# Fitting a nanobody to a DUF971 domain

A proline sits near the end of a target strand, just before a glycine-asparagine loop. This corner and a strand near the N-terminus form the site considered here, on a DUF971 domain-containing protein from the Bacteroidota/Chlorobiota group. Every structure, and every verdict on whether a swap helps, hurts or leaves binding unchanged, comes from computation rather than experiment.

Target: MEPIEIKRVDNDKLFIKWLDGLSSTVTLKDLRDNCPCASCQGEQVGFKKFEPVKLEVHNPAKYELKSIEPVGNYAIRIIWGDGHDTGIYSFEHLRFVMEKFAIK

Starting nanobody: QVQLQESGGGLVQAGGSLRLSCAASGSFFRIALADWDRQAPGKQRELVATIFPSGGTSYADSVKGRFTISRDNAKNTVYLQMNSLKPEDTAVYYCNAWIQLSEDTLRLYWGQGTQVTVSS

The predicted pose of the binder on its target:
């Protein structure tokens, strides 16, 4: 199913209007927590199993949407405020996340 | 309000050439991705060509080597250069585009179409 509009609303949510007439809104937190990239899905990226001890609290930029861009005719890439940009959200994945986590 | 307007259609003899233009007007950041589709009478709409945000392109097999999609970002215009036209290329040609309205908003727009008629 294809989207026809994708936009940030209320600074903390993503809205999608779909070709079939459905409109869905999900928090950016839920969208980031469901990022499809290998590192966000818990797959290790080579040479470290544990990060060093970090003296940082949750980075609020992690859940800030900086920009979105199309990838082919089947997905979008989300660029997050913390610089994370490896998540390519297929329209199928977006529909799944929207159906599972949508705000009513 | 963003609008897409096709132009450049018309009547042409087989073997001839036309260049279609799709101009985006209104307030927006850029054309992110654009397609040309066509629909001949009594047939289903078919994808002809795509230009991706990277600048890469894709074509239907029926038009490869004859048609070229391109864009001029300064003019917010997408083009379809159609060479070696055949009667089977006769159709209404539609421009579709994902428009980046702002850094955080994408919206799909459709043009109204422009007629191309290729006589034998």
């Amino acid at each position: 199913m294809e989207p026809i509009e994708i936009k940030r609303v209320d600074n903390d949510k993503l809205f999608i209007k779909w070709l079939d007439g459905l409109s869905s809104t999900v928090t950016l937190k839920d969208l980031r927590d469901n990022c499809p990239c290998a590192s966000c899905q818990g797959e290790q990226v080579g040479f470290k199993k544990f990060e060093p001890v970090k003296l940082e609290v949750h980075n609020p930029a992690k859940y800030e949407l900086k920009s979105i861009e199309p990838v082919g005719n089947y997905a979008i890439r989300i660029i997050w405020g913390d610089g994370h940009d490896t998540g390519i959200y297929s329209f199928e994945h977006l529909r799944f996340v929207m159906e599972k986590f949508a705000i009513k | 309000q963003v609008q897409l307007q096709e132009s450049g259609g018309g009547l042409v003899q087989a073997g001839g050439s036309l260049r279609l233009s799709c101009a985006a007007s209104g307030s927006f950041f850029r054309i992110a991705l654009a397609d040309w589709d066509r629909q001949a009478p009594g047939k289903q709409r078919e994808l002809v060509a795509t230009i991706f945000p990277s600048g890469g392109t894709s074509y239907a097999d029926s038009v490869k080597g004859r048609f070229t999609i391109s864009r001029d970002n300064a003019k917010n215009t997408v083009y379809l250069q159609m060479n070696s036209l055949k009667p089977e290329d006769t159709a209404v040609y539609y421009c579709n585009a994902w428009i980046q309205l702002s850094e955080d908003t994408l919206r799909l727009y459709w043009g109204q179409g422009t007629q191309v008629t290729v006589s034998s």

Numbering is sequential along each chain, without an antibody scheme. At the start, binder CDR3 residues D104, L106 and L108 form backbone hydrogen bonds with target R8, I6 and I4, like an added strand. CDR1 and CDR2 cover target P70, G72 and N73. Swaps are always in the binder, and each candidate is built on and compared with the current lead, initially this sequence.

## 1. F52W and D104L

F52W with D104L is predicted to be deleterious. In CDR2, W52 touches target G72 as phenylalanine did. L104 keeps the backbone bond to target R8 and reaches L65 and S67, but cannot form aspartate's salt bridge with R8. Either the lost charge or the bulkier ring could be responsible.

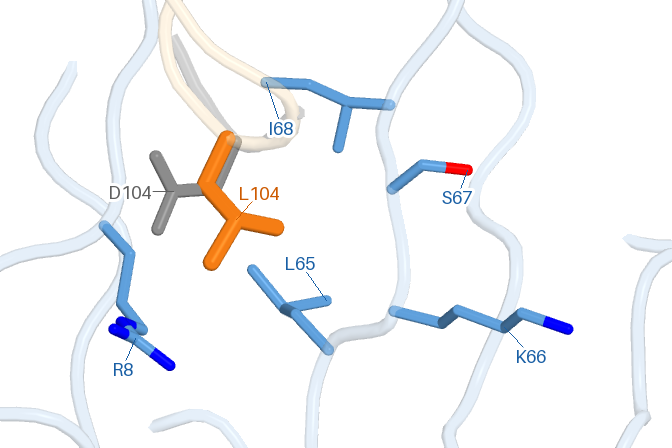
D104L near target R8, L65 and S67, with the old side chain gray, the new one orange and target residues blue. Throughout, dashed lines are the polar contacts of just the one model drawn; the description keeps to bonds found in a majority of the models.

## 2. L33F and P53R

L33F plus P53R ranks about level, so the starting design stays. F33 lies against target G72 and N73 just as leucine did, while R53 gives up proline's contact with target P70 and finds no stable partner. That contact may be dispensable, unless the other swap compensates.

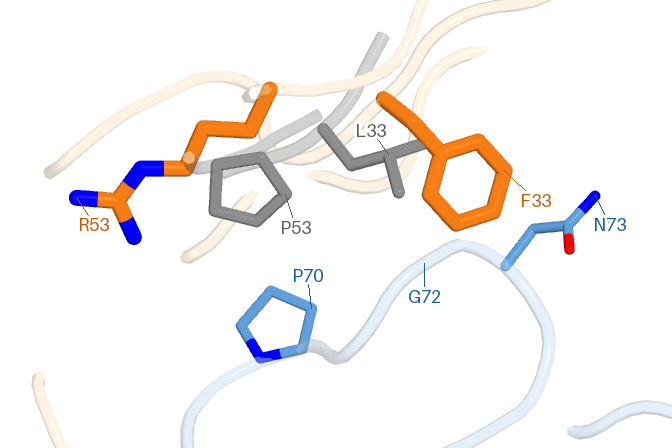
L33F and P53R beside target P70, G72 and N73.

## 3. E103L and R107D

With E103L and R107D, the nanobody is far less likely to bind, by the model. No reliable complex emerges. Previously, E103 made a backbone bond to target I68 and R107 rested against target E5. An aspartate beside that glutamate plausibly causes repulsion, though E103L may contribute.

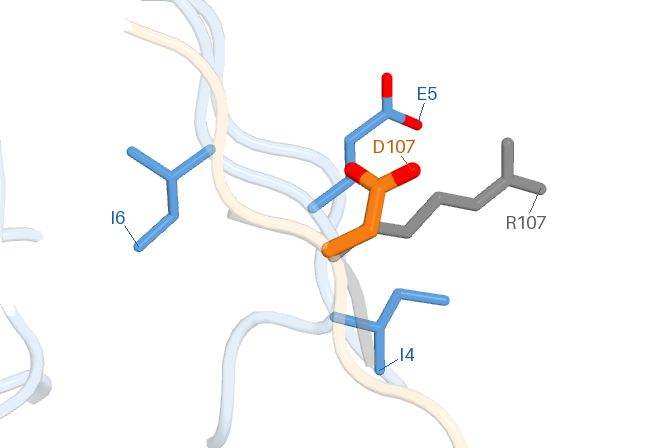
R107D alongside target I4, E5 and I6.

## 4. F29L and L33Q

F29L and L33Q together rank higher, and both enter the current lead. CDR1 position 29 has no lasting target contact either way. Where L33 simply touched target G72 and N73, Q33 hydrogen-bonds to the G72 backbone and to N73, and contacts P70. Binder W98 also reaches P70. An amide suits this polar loop, but the gain belongs to the pair.

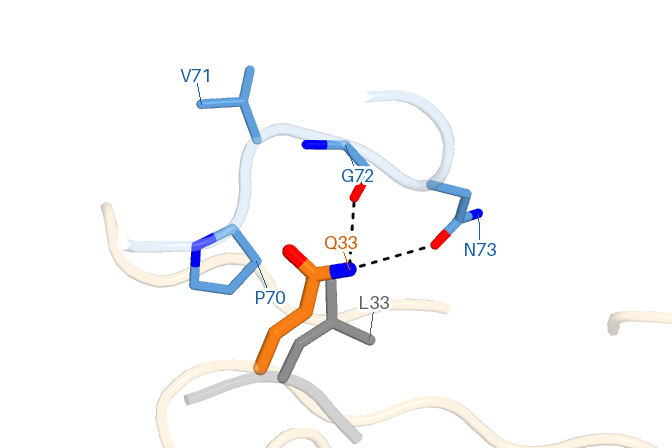
L33Q at the target segment from P70 to N73.

## 5. T50K and L108P

The candidate carrying T50K and L108P ranks far lower. T50 only grazed target N73, whereas K50 meets G72, and binder Q33 loses its bond to N73. P108 still touches target I4 but loses the backbone bond to it. Proline has no amide hydrogen to donate, so disrupted strand pairing is a likely cause.

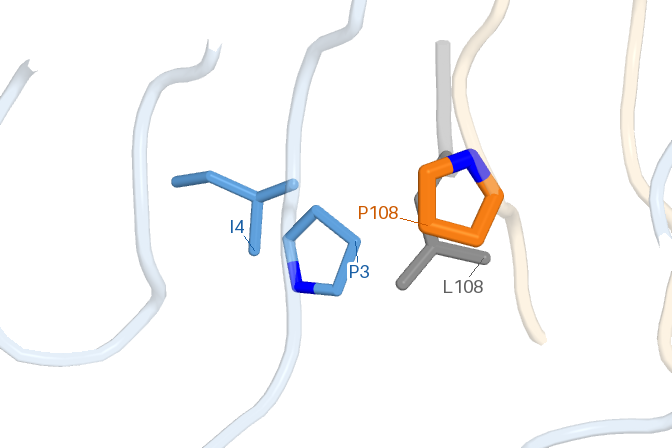
L108P next to target P3 and I4.

## 6. Q33L and G56S

Combining Q33L with G56S is predicted to be neutral, and neither is kept. L33 returns to touching target G72 and N73 without glutamine's hydrogen bonds, while CDR2 position 56 stays off the interface. This tempers candidate 4: those bonds may be worth little, or serine may offset their loss.

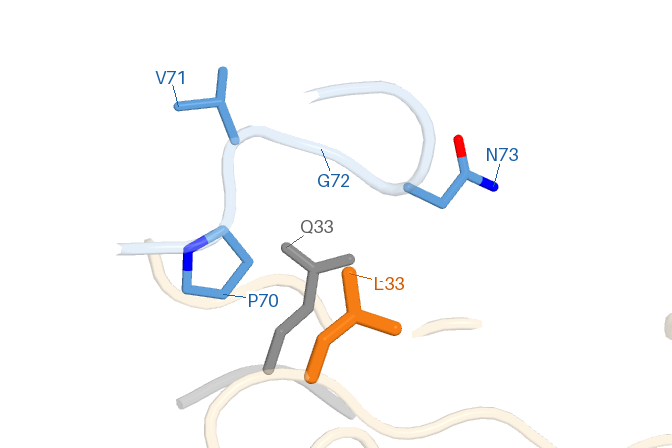
Q33L facing target P70, V71, G72 and N73.

## 7. P53L and Q100H

P53L with Q100H leaves the binder less likely to bind, by the model. L53 contacts target E69 instead of P70, and H100 bonds to E69 in place of glutamine's bond to the I68 backbone. Binder E103 also loses its backbone bond to I68, and Q33 its bond to N73. The new contacts apparently fail to repay these losses.

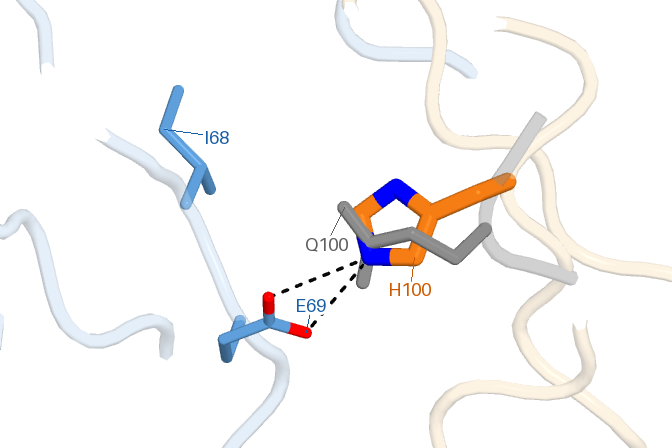
Q100H near target I68 and E69.

## 8. Q33N and Q100M

The prediction for Q33N and Q100M is strongly deleterious. The shorter N33 keeps target P70 and the bond to the G72 backbone but misses N73. M100 merely brushes target I68, lacking glutamine's amide to bond with its backbone. Since candidate 6 tolerates losing the N73 bond, methionine is the stronger suspect.

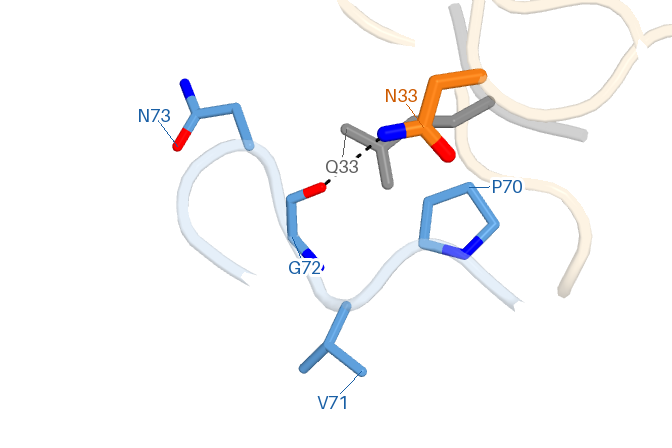
Q33N beside target P70, G72 and N73.

## 9. Q100M and D104E

Q100M paired with D104E ranks much lower. E104 preserves both the backbone bond and the salt bridge to target R8, and adds contact with L65. M100 again forfeits the bond to target I68. Two large drops sharing Q100M suggest that methionine fits poorly here, although it is never tested alone.

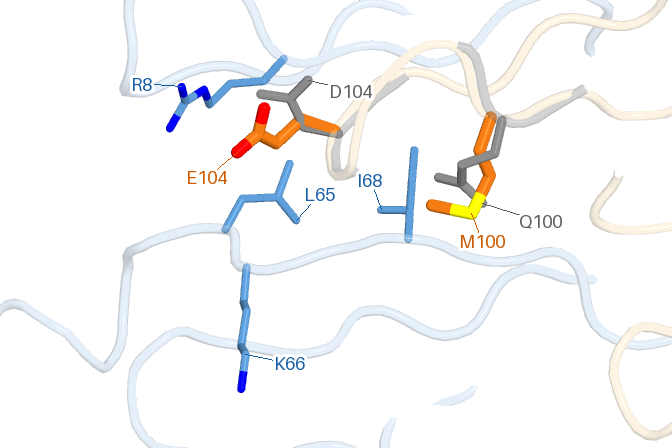
D104E and Q100M with target R8, L65, K66 and I68.

## 10. D104N and L106G

D104N and L106G make binding far less likely, by the model, which cannot place the nanobody with confidence. Asparagine removes the charge that paired with target R8. Glycine removes the side chain that lay across target I68, E69 and P70, and adds flexibility in the middle of the pairing strand. Both could destabilize the interface.

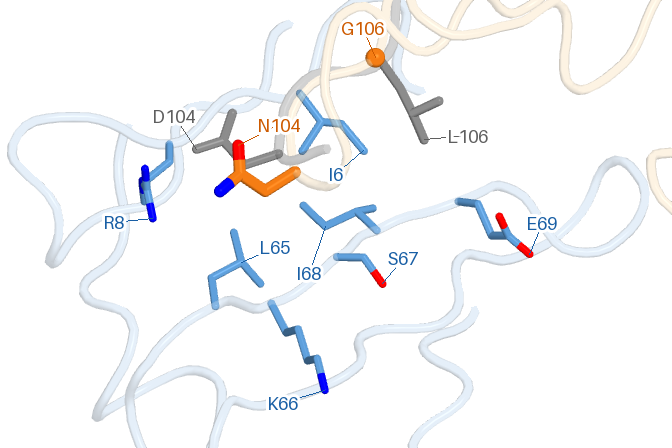
D104N and L106G near target I6, R8, I68 and E69.

## 11. A32M and R107E

A32M plus R107E is predicted to be severely deleterious. The docking is too uncertain to read new contacts. Methionine may crowd target P70, where the small A32 sat, and E107 puts a negative charge where arginine met target E5. The echo of candidate 3 supports repulsion without proving it.

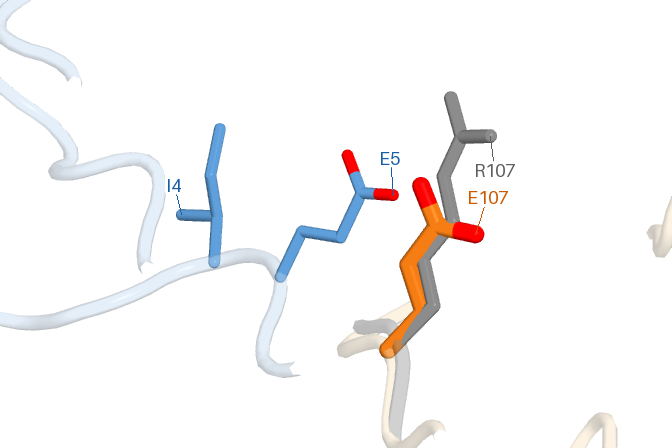
R107E next to target I4 and E5.

## 12. G56S and L108F

G56S with L108F is predicted to be beneficial, and this candidate becomes the current lead. S56 still makes no persistent target contact. F108 keeps leucine's backbone bond and side-chain contact with target I4. A broader ring might cover that isoleucine better, but the unchanged contacts do not explain the gain.

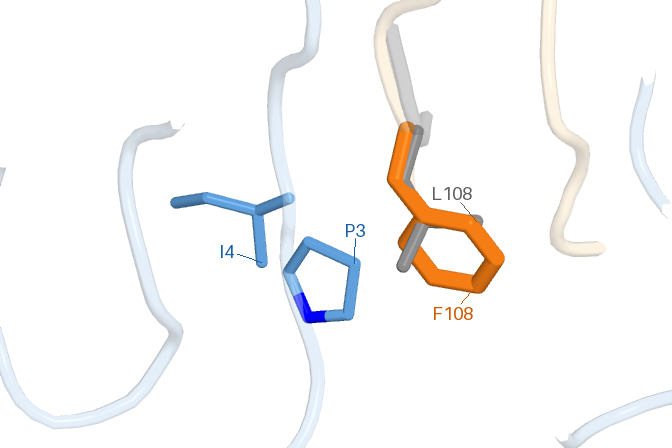
L108F beside target P3 and I4.

## 13. D104I and T105V

Introducing D104I and T105V lowers the ranking. I104 retains the backbone bond to target R8 and touches L65, but the salt bridge is gone. V105 contacts target K7 as threonine did, now without a hydroxyl. Greasier side chains may suit these charged neighbors less well, though the swaps cannot be separated.

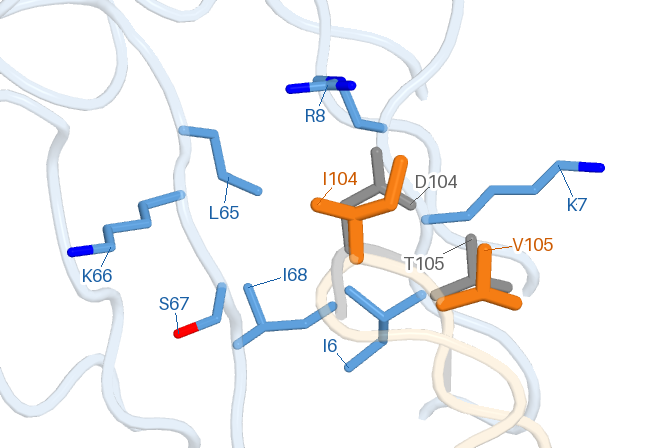
D104I and T105V near target K7, R8 and L65.

## 14. E103Q and L106I

This candidate, with E103Q and L106I, is less likely to bind, by the model. Q103 keeps the backbone bond to target I68 but drops the S67 contact that glutamate makes in the current lead. I106 remains bonded to target I6 and touches I6, I68 and P70, losing E69. With strand pairing intact, altered branching or charge may be the cost.

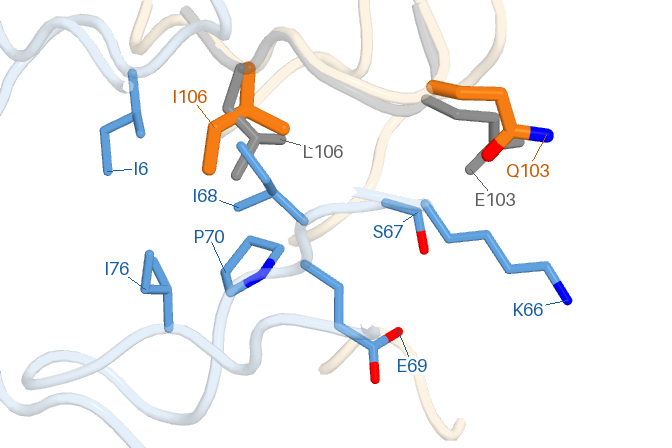
L106I and E103Q among target I6, S67, I68, E69 and P70.

## 15. S102D and F108K

S102D and F108K rank higher and are carried forward. CDR3 position 102 has no consistent target partner before or after. K108 keeps the backbone bond to target I4 and trades side-chain contact there for a salt bridge with E2, a plausible source of the gain. Binder Q100 loses its bond to I68 and Q33 its bond to N73, so neither bond appears indispensable.

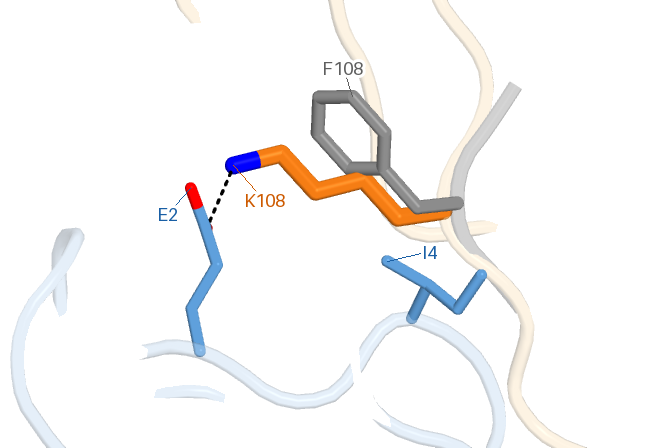
F108K with target E2 and I4.

## 16. Q33D and R107K

Q33D together with R107K ranks far below the current lead. D33 touches only target P70, and unlike glutamine it has no side-chain donor for the G72 backbone. K107 stays against target E5 but lacks the salt bridge that R107 now forms. Binder A32 also loses P70. A charge held against this uncharged corner may be costly.

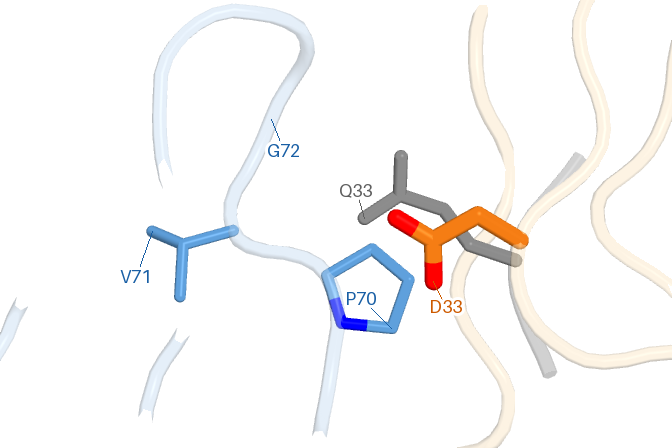
Q33D beside target P70, V71 and G72.

## 17. D104Y and R107K

D104Y with R107K is predicted to be neutral, so the current lead stands. The salt bridges to target R8 and E5 both vanish, but Y104 keeps the backbone bond and spreads over R8, L65 and K66, while binder Q100 regains its bond to I68. Aromatic contact may substitute for charge. R107K is tolerated here, which points toward Q33D in candidate 16.

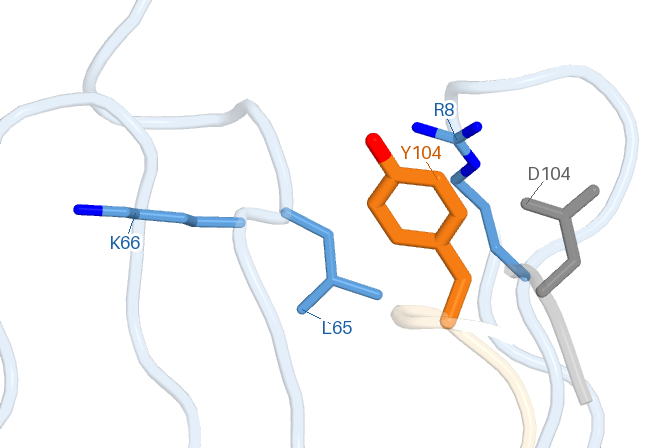
D104Y near target R8, L65 and K66.

## What this target wants

The best design overall is candidate 15, which carries F29L, L33Q, G56S, S102D and L108K. It ranks far higher than the start, with a confidently predicted interface.

Final nanobody: QVQLQESGGGLVQAGGSLRLSCAASGSFLRIAQADWDRQAPGKQRELVATIFPSGSTSYADSVKGRFTISRDNAKNTVYLQMNSLKPEDTAVYYCNAWIQLDEDTLRKYWGQGTQVTVSS

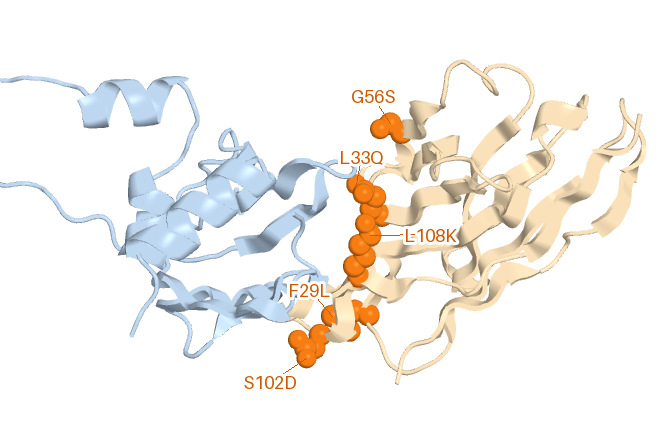
The final complex, with the target pale blue, the binder pale orange and side chains that differ from the start as orange spheres.

The predictions favor a CDR3 whose positions 104, 106 and 108 pair through the backbone with target R8, I6 and I4. Along it, they favor aspartate or possibly tyrosine at 104, threonine at 105 and leucine at 106. Positive side chains suit 107 and 108, facing target E5 and E2. Binder W98 supplies a broad hydrophobic surface over target P3, I4, I6 and P70, with framework W110 also on I4, though neither is varied.

At the target's proline corner, the predictions favor a small binder residue at 32 and an uncharged one at 33, with glutamine or leucine both acceptable. Glutamine remains the preferred choice at 100.

Because every swap comes with a partner, the warnings are inferences. The predictions argue against acidic residues at binder 33 or 107, methionine at 100, glycine at 106, proline at 108 and, more mildly, leucine or isoleucine at 104.